The binder covers a broad surface of its target, a TatD family hydrolase from Gammaproteobacteria. Its strand pairs with an exposed target strand, while its three helices lie against the neighbouring helices and loops.

Target sequence: MQRRVFSEAVRKCHDVGGRAMSIHSRQAVPDVLATLKAFPSHGIPILHWFTGSVTELRDASAQGCWFSIGPAALNSAAGKALATKLPKDKVVPESDGPFAQFDNRTVMPWDFNITVRLLGKAWSMPENDVKLQLLSNTKTLLGQIGGNRIALNF

Starting design, a 72-residue minibinder: MSTIQAIKEAIENGELISLDIDGPPGAEHLYSAFDEYIAAMAELQGGPTEEEREEYFEVLEDLKELAERRAQ

Structure prediction before any mutation:
């Protein structure tokens, strides 16, 4: 049922000429990628809280997917390892609240600096350069989704 | 209106949508666009006000309830 709903949504995105989609998959990344390939004008897929294998990350990256990541995902050894392989120009921050914990508290969207610090370690980059990369990525993404819902001066 | 009809309407209108291929129907519209918007604005504008944080906590309580139902 959920896979049919997902396929119909991706088809609709394709039919209207492309949209940004935030996509979560715990166990169905291959099916996500296959559906996106079936509807090539789908637009911009953002894999939210990616927890797939390195192979699945590689396939998604090669297909042009974006990734969102937050402090909860970066708090595990597996998440830190996966972060080293993310395409840095296609990563956007997220809090994952209310589903996410860091130091026994719910992570909030304004905890953005936590993500910057953890990515700095994963990418071996100064935190200011990580911040500039994420801001550039976010501006690129917002520009591509048409901007009207977030009609702010960038 | 059905979940798929709501999603299709959001897509037609150019809205950012959230999809969970493995999750229960109906959770998709509550994720990410709000969260990613707040993260971007906090960075660009020096962080949310106390009033914005309070509003977010109210939304967060609703999301926690939804997440608990999804987790069984």

All structures and effects on binding described here come from computational prediction, not laboratory measurement.

## Variant 1: I17V/A39V

Variant I17V/A39V shows a predicted gain in affinity. Binder Val17 keeps isoleucine's contacts, adds packing against target Cys13 and Arg19, and extends the backbone pairing to Ala20. Binder Ala39 only grazes target Pro93 and Pro109, whereas valine rests against both, plus Glu94 and Phe112. The pose shifts, and either change may be responsible. Both are carried forward.

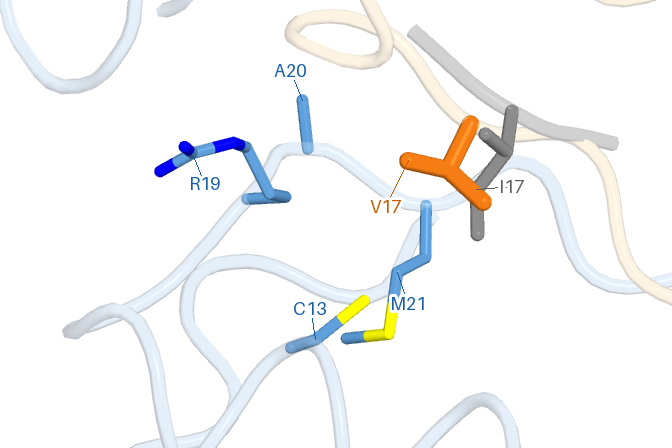
I17V, with the old side chain gray, the new one orange, and target Cys13, Arg19, Ala20 and Met21 blue. Dashes in these pictures mark polar contacts in a single prediction; some don't hold up in repeat predictions, and the text doesn't count them.

## Variant 2: E15F

Predicted affinity following E15F turns out much lower. Binder Glu15 forms a salt bridge with target Arg149, which phenylalanine hardly reaches. Losing this charge pair, along with some strand pairing as the binder moves, probably explains the drop.

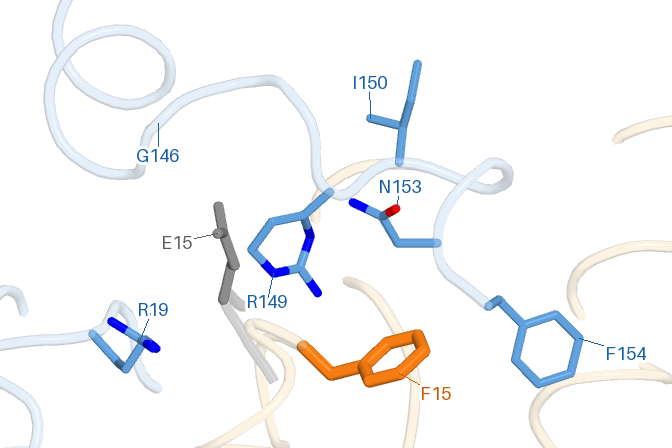
E15F beside target Arg19, Arg149 and Ile150.

## Variant 3: Y37W/P48W/Y56W

The Y37W/P48W/Y56W variant is predicted to bind far less strongly than the best design so far. Beforehand, binder Tyr37 meets target Thr138, Leu141 and Leu142, while binder Pro48 and Tyr56 share target Trp110. The variant cannot be placed reliably, so crowding by the tryptophans is only a guess.

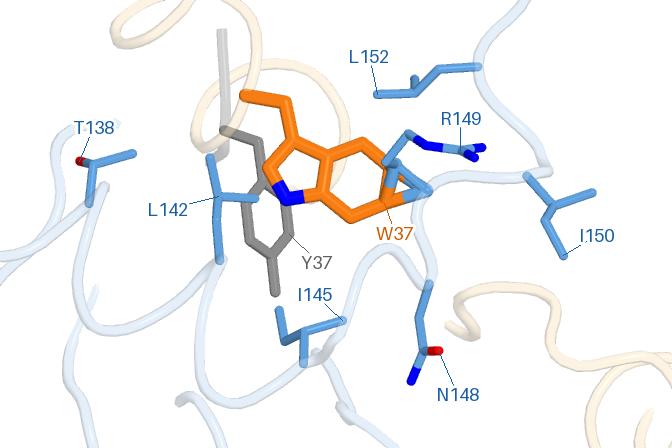
Y37W with target Thr138, Leu142 and Ile145.

## Variant 4: D22Y

Variant D22Y shows a large computed loss in affinity. Binder Asp22 forms salt bridges with target Arg3 and Arg26. Tyrosine instead hydrogen-bonds to target Arg3 and Asp31 and touches Ala28 in a shifted pose, apparently a poor exchange for a negative charge between arginines.

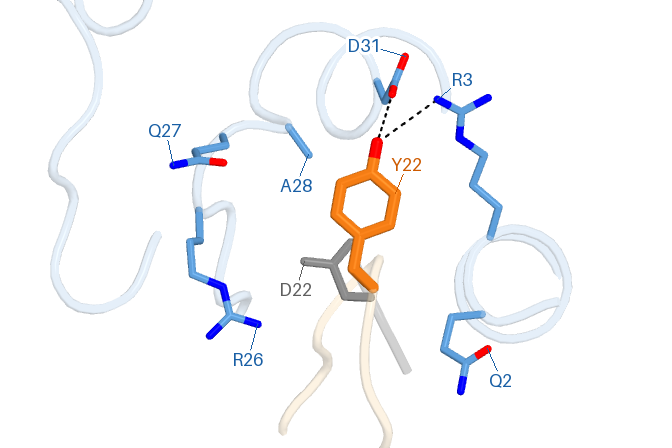
D22Y among target Arg3, Arg26, Ala28 and Asp31.

## Variant 5: D20F/A33Y/P48M

Modelled affinity following D20F/A33Y/P48M is lower. Binder positions 20 and 48 keep their target partners, His24 and Trp110, and the new tyrosine finds no lasting contact. The cost may be indirect: the pose moves, and binder Asp22 loses its salt bridge to target Arg3.

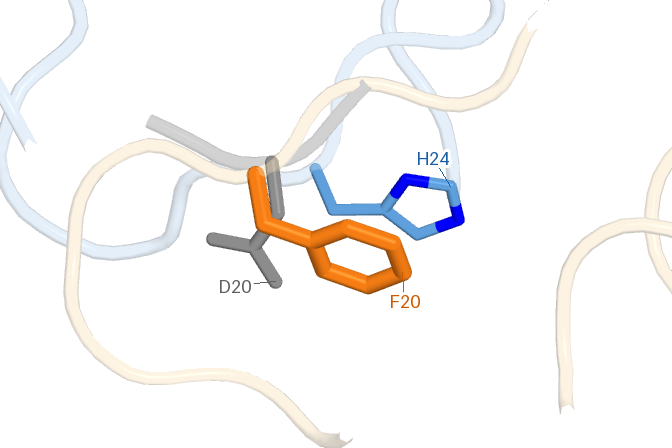
D20F next to target His24.

## Variant 6: E43L

The E43L variant is expected to bind far more strongly than the best design so far. Binder Glu43 touches target Phe112 and forms a salt bridge with Lys131. Leucine gives up the bridge but nestles among target Pro93, Phe112, Lys131, Leu134 and Leu135. This largely nonpolar pocket seems to suit a hydrocarbon better than a carboxylate. The change is kept.

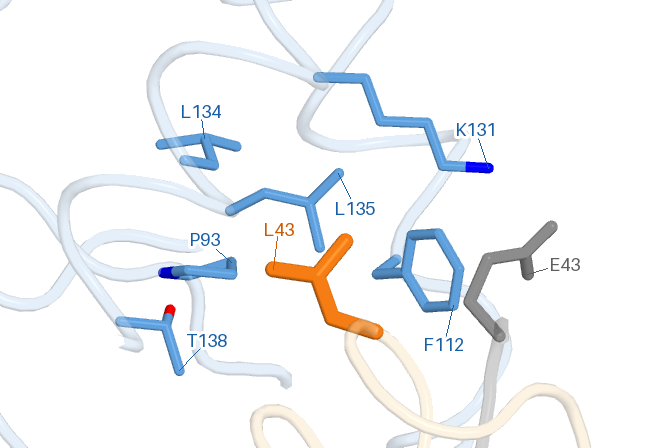
E43L, with the old binder laid onto the new pose, near target Pro93, Phe112, Lys131, Leu134 and Leu135.

## Variant 7: Y37F/A42F

Variant Y37F/A42F leaves predicted affinity about the same. Binder Phe37 adds target Ile46 and Leu141 to tyrosine's contacts, and binder Phe42 adds target Pro109. Contacts lost by the binder's first helix may offset these gains. The pair is not adopted.

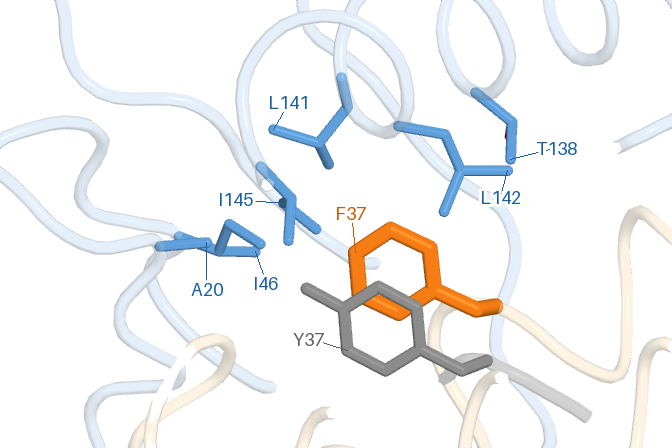
Y37F among target Ile46, Leu141, Leu142 and Ile145.

## Variant 8: A6E

Computed affinity following A6E turns out much lower. Binder Ala6 brushes target Ala151 and Leu152; glutamate has no stable partner, and binder Ala10 loses target Ile150. A charge may be unwelcome beside this nonpolar stretch of the target's tail.

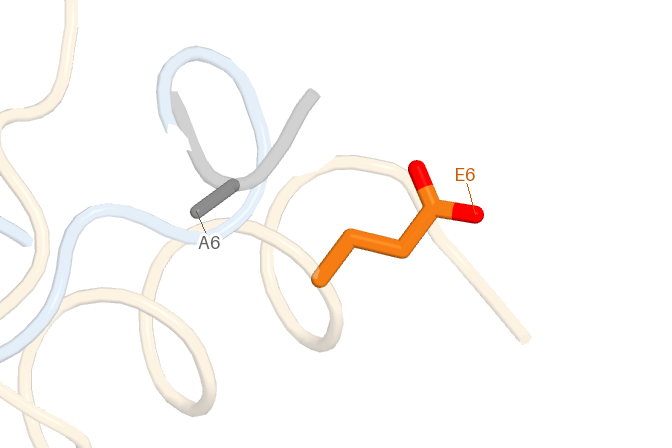
A6E, with the old binder laid onto the new pose and no target residue near enough to draw.

## Variant 9: A6E/Y37F

In the model, A6E/Y37F binds far less strongly than the best design so far. Binder Glu6 again lacks a partner, while binder Phe37 keeps target Leu142 and trades Ile145 for Leu152. Given its effect alone, A6E is the likelier cause.

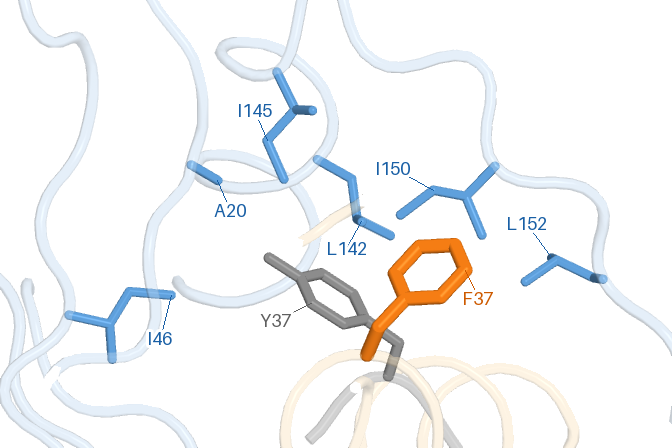
Y37F with target Leu142, Ile145 and Leu152.

## Variant 10: Y31R/A42Q

Variant Y31R/A42Q brings a large predicted loss in affinity. Binder position 31 swaps aromatic packing against target Phe99 for a salt bridge with Asp96. Binder Gln42, like alanine, touches target Trp110 and Phe112. The pose shifts and contacts with the target's tail are lost, but neither change can be singled out.

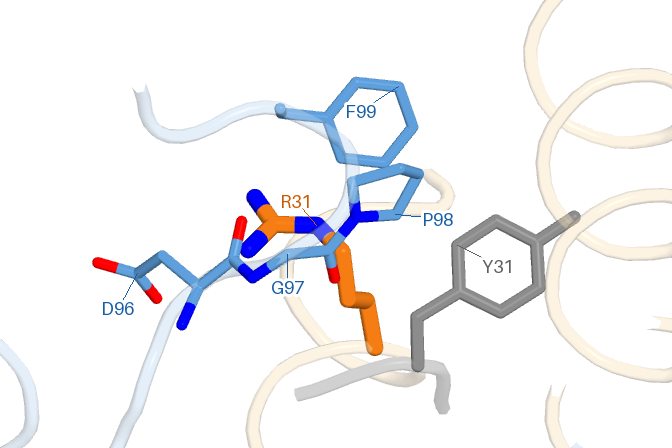
Y31R beside target Asp96, Pro98 and Phe99.

## Variant 11: D20Y/E36L/L44V

Predicted affinity following D20Y/E36L/L44V is much lower. Binder Tyr20 stays against target His24, but leucine cannot make the hydrogen bonds from binder Glu36 to target Ser22 and Ser68. The shorter binder Val44 also loses target Thr138. Both losses plausibly contribute.

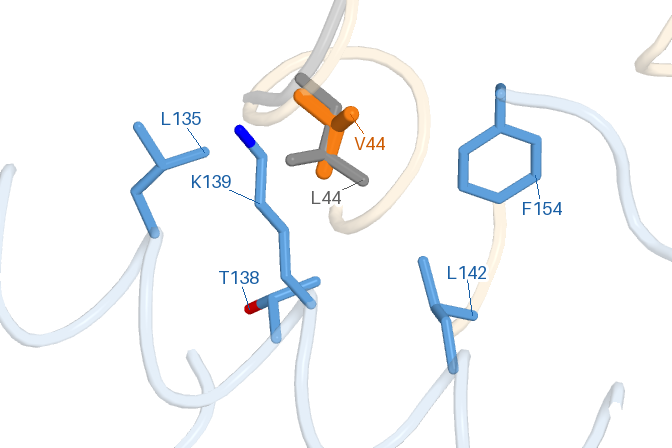
L44V near target Leu135, Thr138, Lys139 and Phe154.

## Variant 12: L16F

The L16F variant is modelled as binding far less strongly than the best design so far. Binder Leu16 lies against target Ile145 and Ile150, whereas phenylalanine turns to Ala20, Met21, Ser22 and Ile46. The new packing apparently cannot replace the hold on the target's tail.

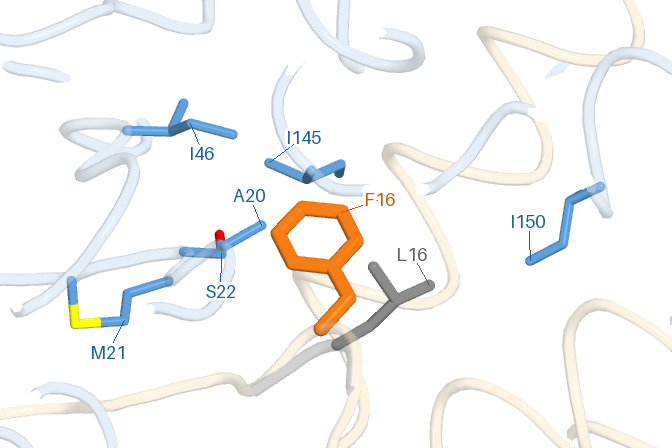
L16F among target Ala20, Met21, Ile46, Ile145 and Ile150.

## Variant 13: I7A/F57W

Variant I7A/F57W shows a computed loss in affinity. Shortening binder Ile7 removes its contact with target Phe154, while binder Trp57 meets target Pro98 and Met108 just as phenylalanine does. The contacts suggest I7A as the cause, though it is not tested alone.

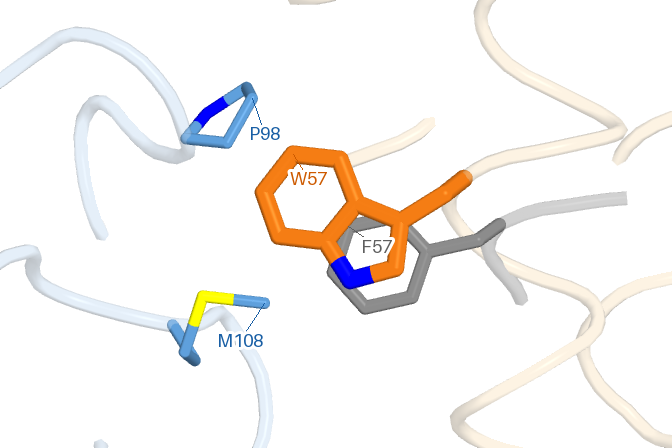
F57W beside target Pro98 and Met108.

## Variant 14: A42F

Modelled affinity following A42F is essentially unchanged. Binder Ala42 already touches target Trp110 and Phe112. The ring adds target Pro109, but lost contacts with the target's tail may cancel the benefit. The best design so far stands.

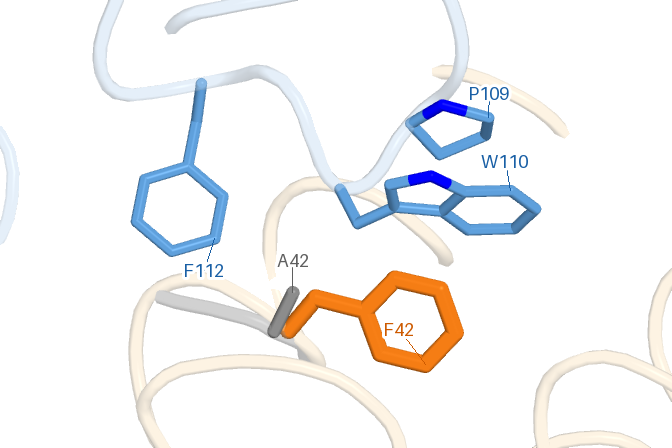
A42F with target Pro109, Trp110 and Phe112.

## Variant 15: A10L/D20A/D35E

The A10L/D20A/D35E variant is expected to bind far less strongly than the best design so far. Binder position 10 loses target Ile150, and position 20 nearly lets go of target His24. Binder Glu35 still bonds to target Ser95 but lacks aspartate's hydrogen bonds to the Ser95 and Asp96 backbone. Any of these could matter.

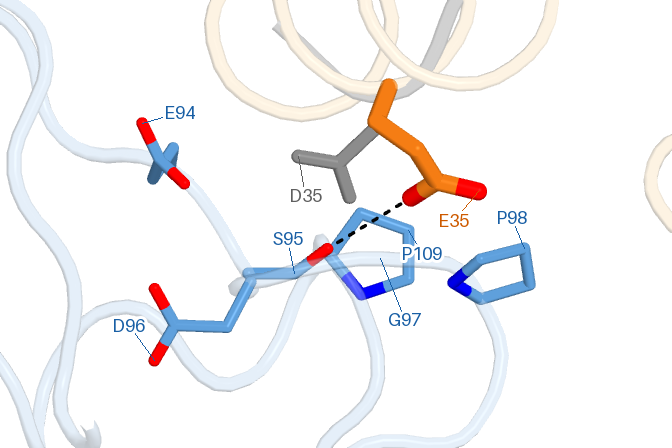
D35E near target Ser95, Asp96, Gly97 and Pro109.

## Variant 16: Y37F/M41Y/A42F

Variant Y37F/M41Y/A42F gives a predicted gain in affinity. Binder Phe37 and Phe42 pack as in variant 7, and binder Tyr41 meets target Leu152 where methionine meets Phe154. Since Y37F/A42F alone is neutral, M41Y appears to make the difference, at least in their company. All three are carried forward.

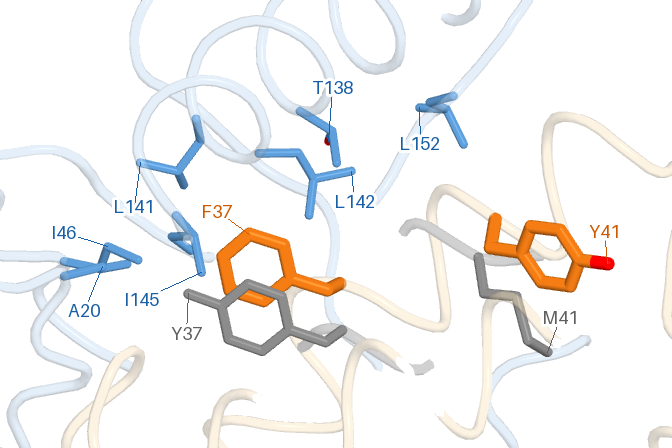
Y37F and M41Y with target Ile46, Leu141, Leu142, Ile145 and Leu152.

## Variant 17: A6M

Computed affinity following A6M turns out about the same. Binder Ala6 now rests against target Ile150, and methionine does likewise without adding a partner. Alanine is retained.

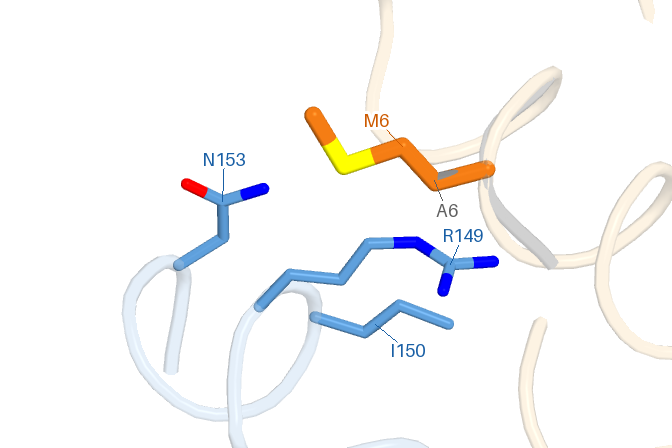
A6M beside target Arg149, Ile150 and Asn153.

## The final design and what the target wants

The best design overall is variant 16, which carries I17V/Y37F/A39V/M41Y/A42F/E43L and is predicted to bind far more strongly than the start.

Final sequence: MSTIQAIKEAIENGELVSLDIDGPPGAEHLYSAFDEFIVAYFLLQGGPTEEEREEYFEVLEDLKELAERRAQ

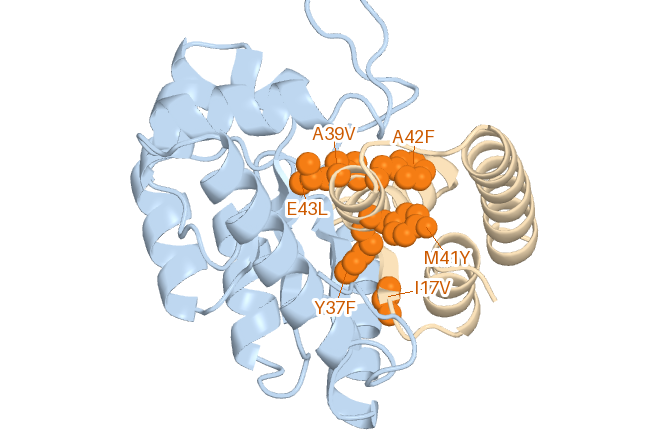
The final complex, with the target pale blue, the binder pale orange and side chains that differ from the start as orange spheres.

The predictions favor a nonpolar face along the later part of the binder's second helix. The clearest case is binder Leu43, in the pocket around target Phe112, Leu134 and Leu135. Binder Val39 and Tyr41 have support only in combinations, and phenylalanines at 37 and 42 are tolerated. Along the binder's strand, the favored design pairs its backbone with target Ala20, Ser22 and His24, with valine at binder position 17 and leucine rather than phenylalanine at 16.

The predictions also favor acids where the target offers partners: binder Glu15 for target Arg149, and binder Asp22 for target Arg3. Evidence from combined changes suggests keeping the hydrogen bonds of binder Asp35 and Glu36, and the packing of binder Ile7, Tyr31 and Leu44. Changes to avoid are glutamate at binder position 6, aromatic rings in place of the acids at 15 and 22, and simultaneous tryptophans at 37, 48 and 56.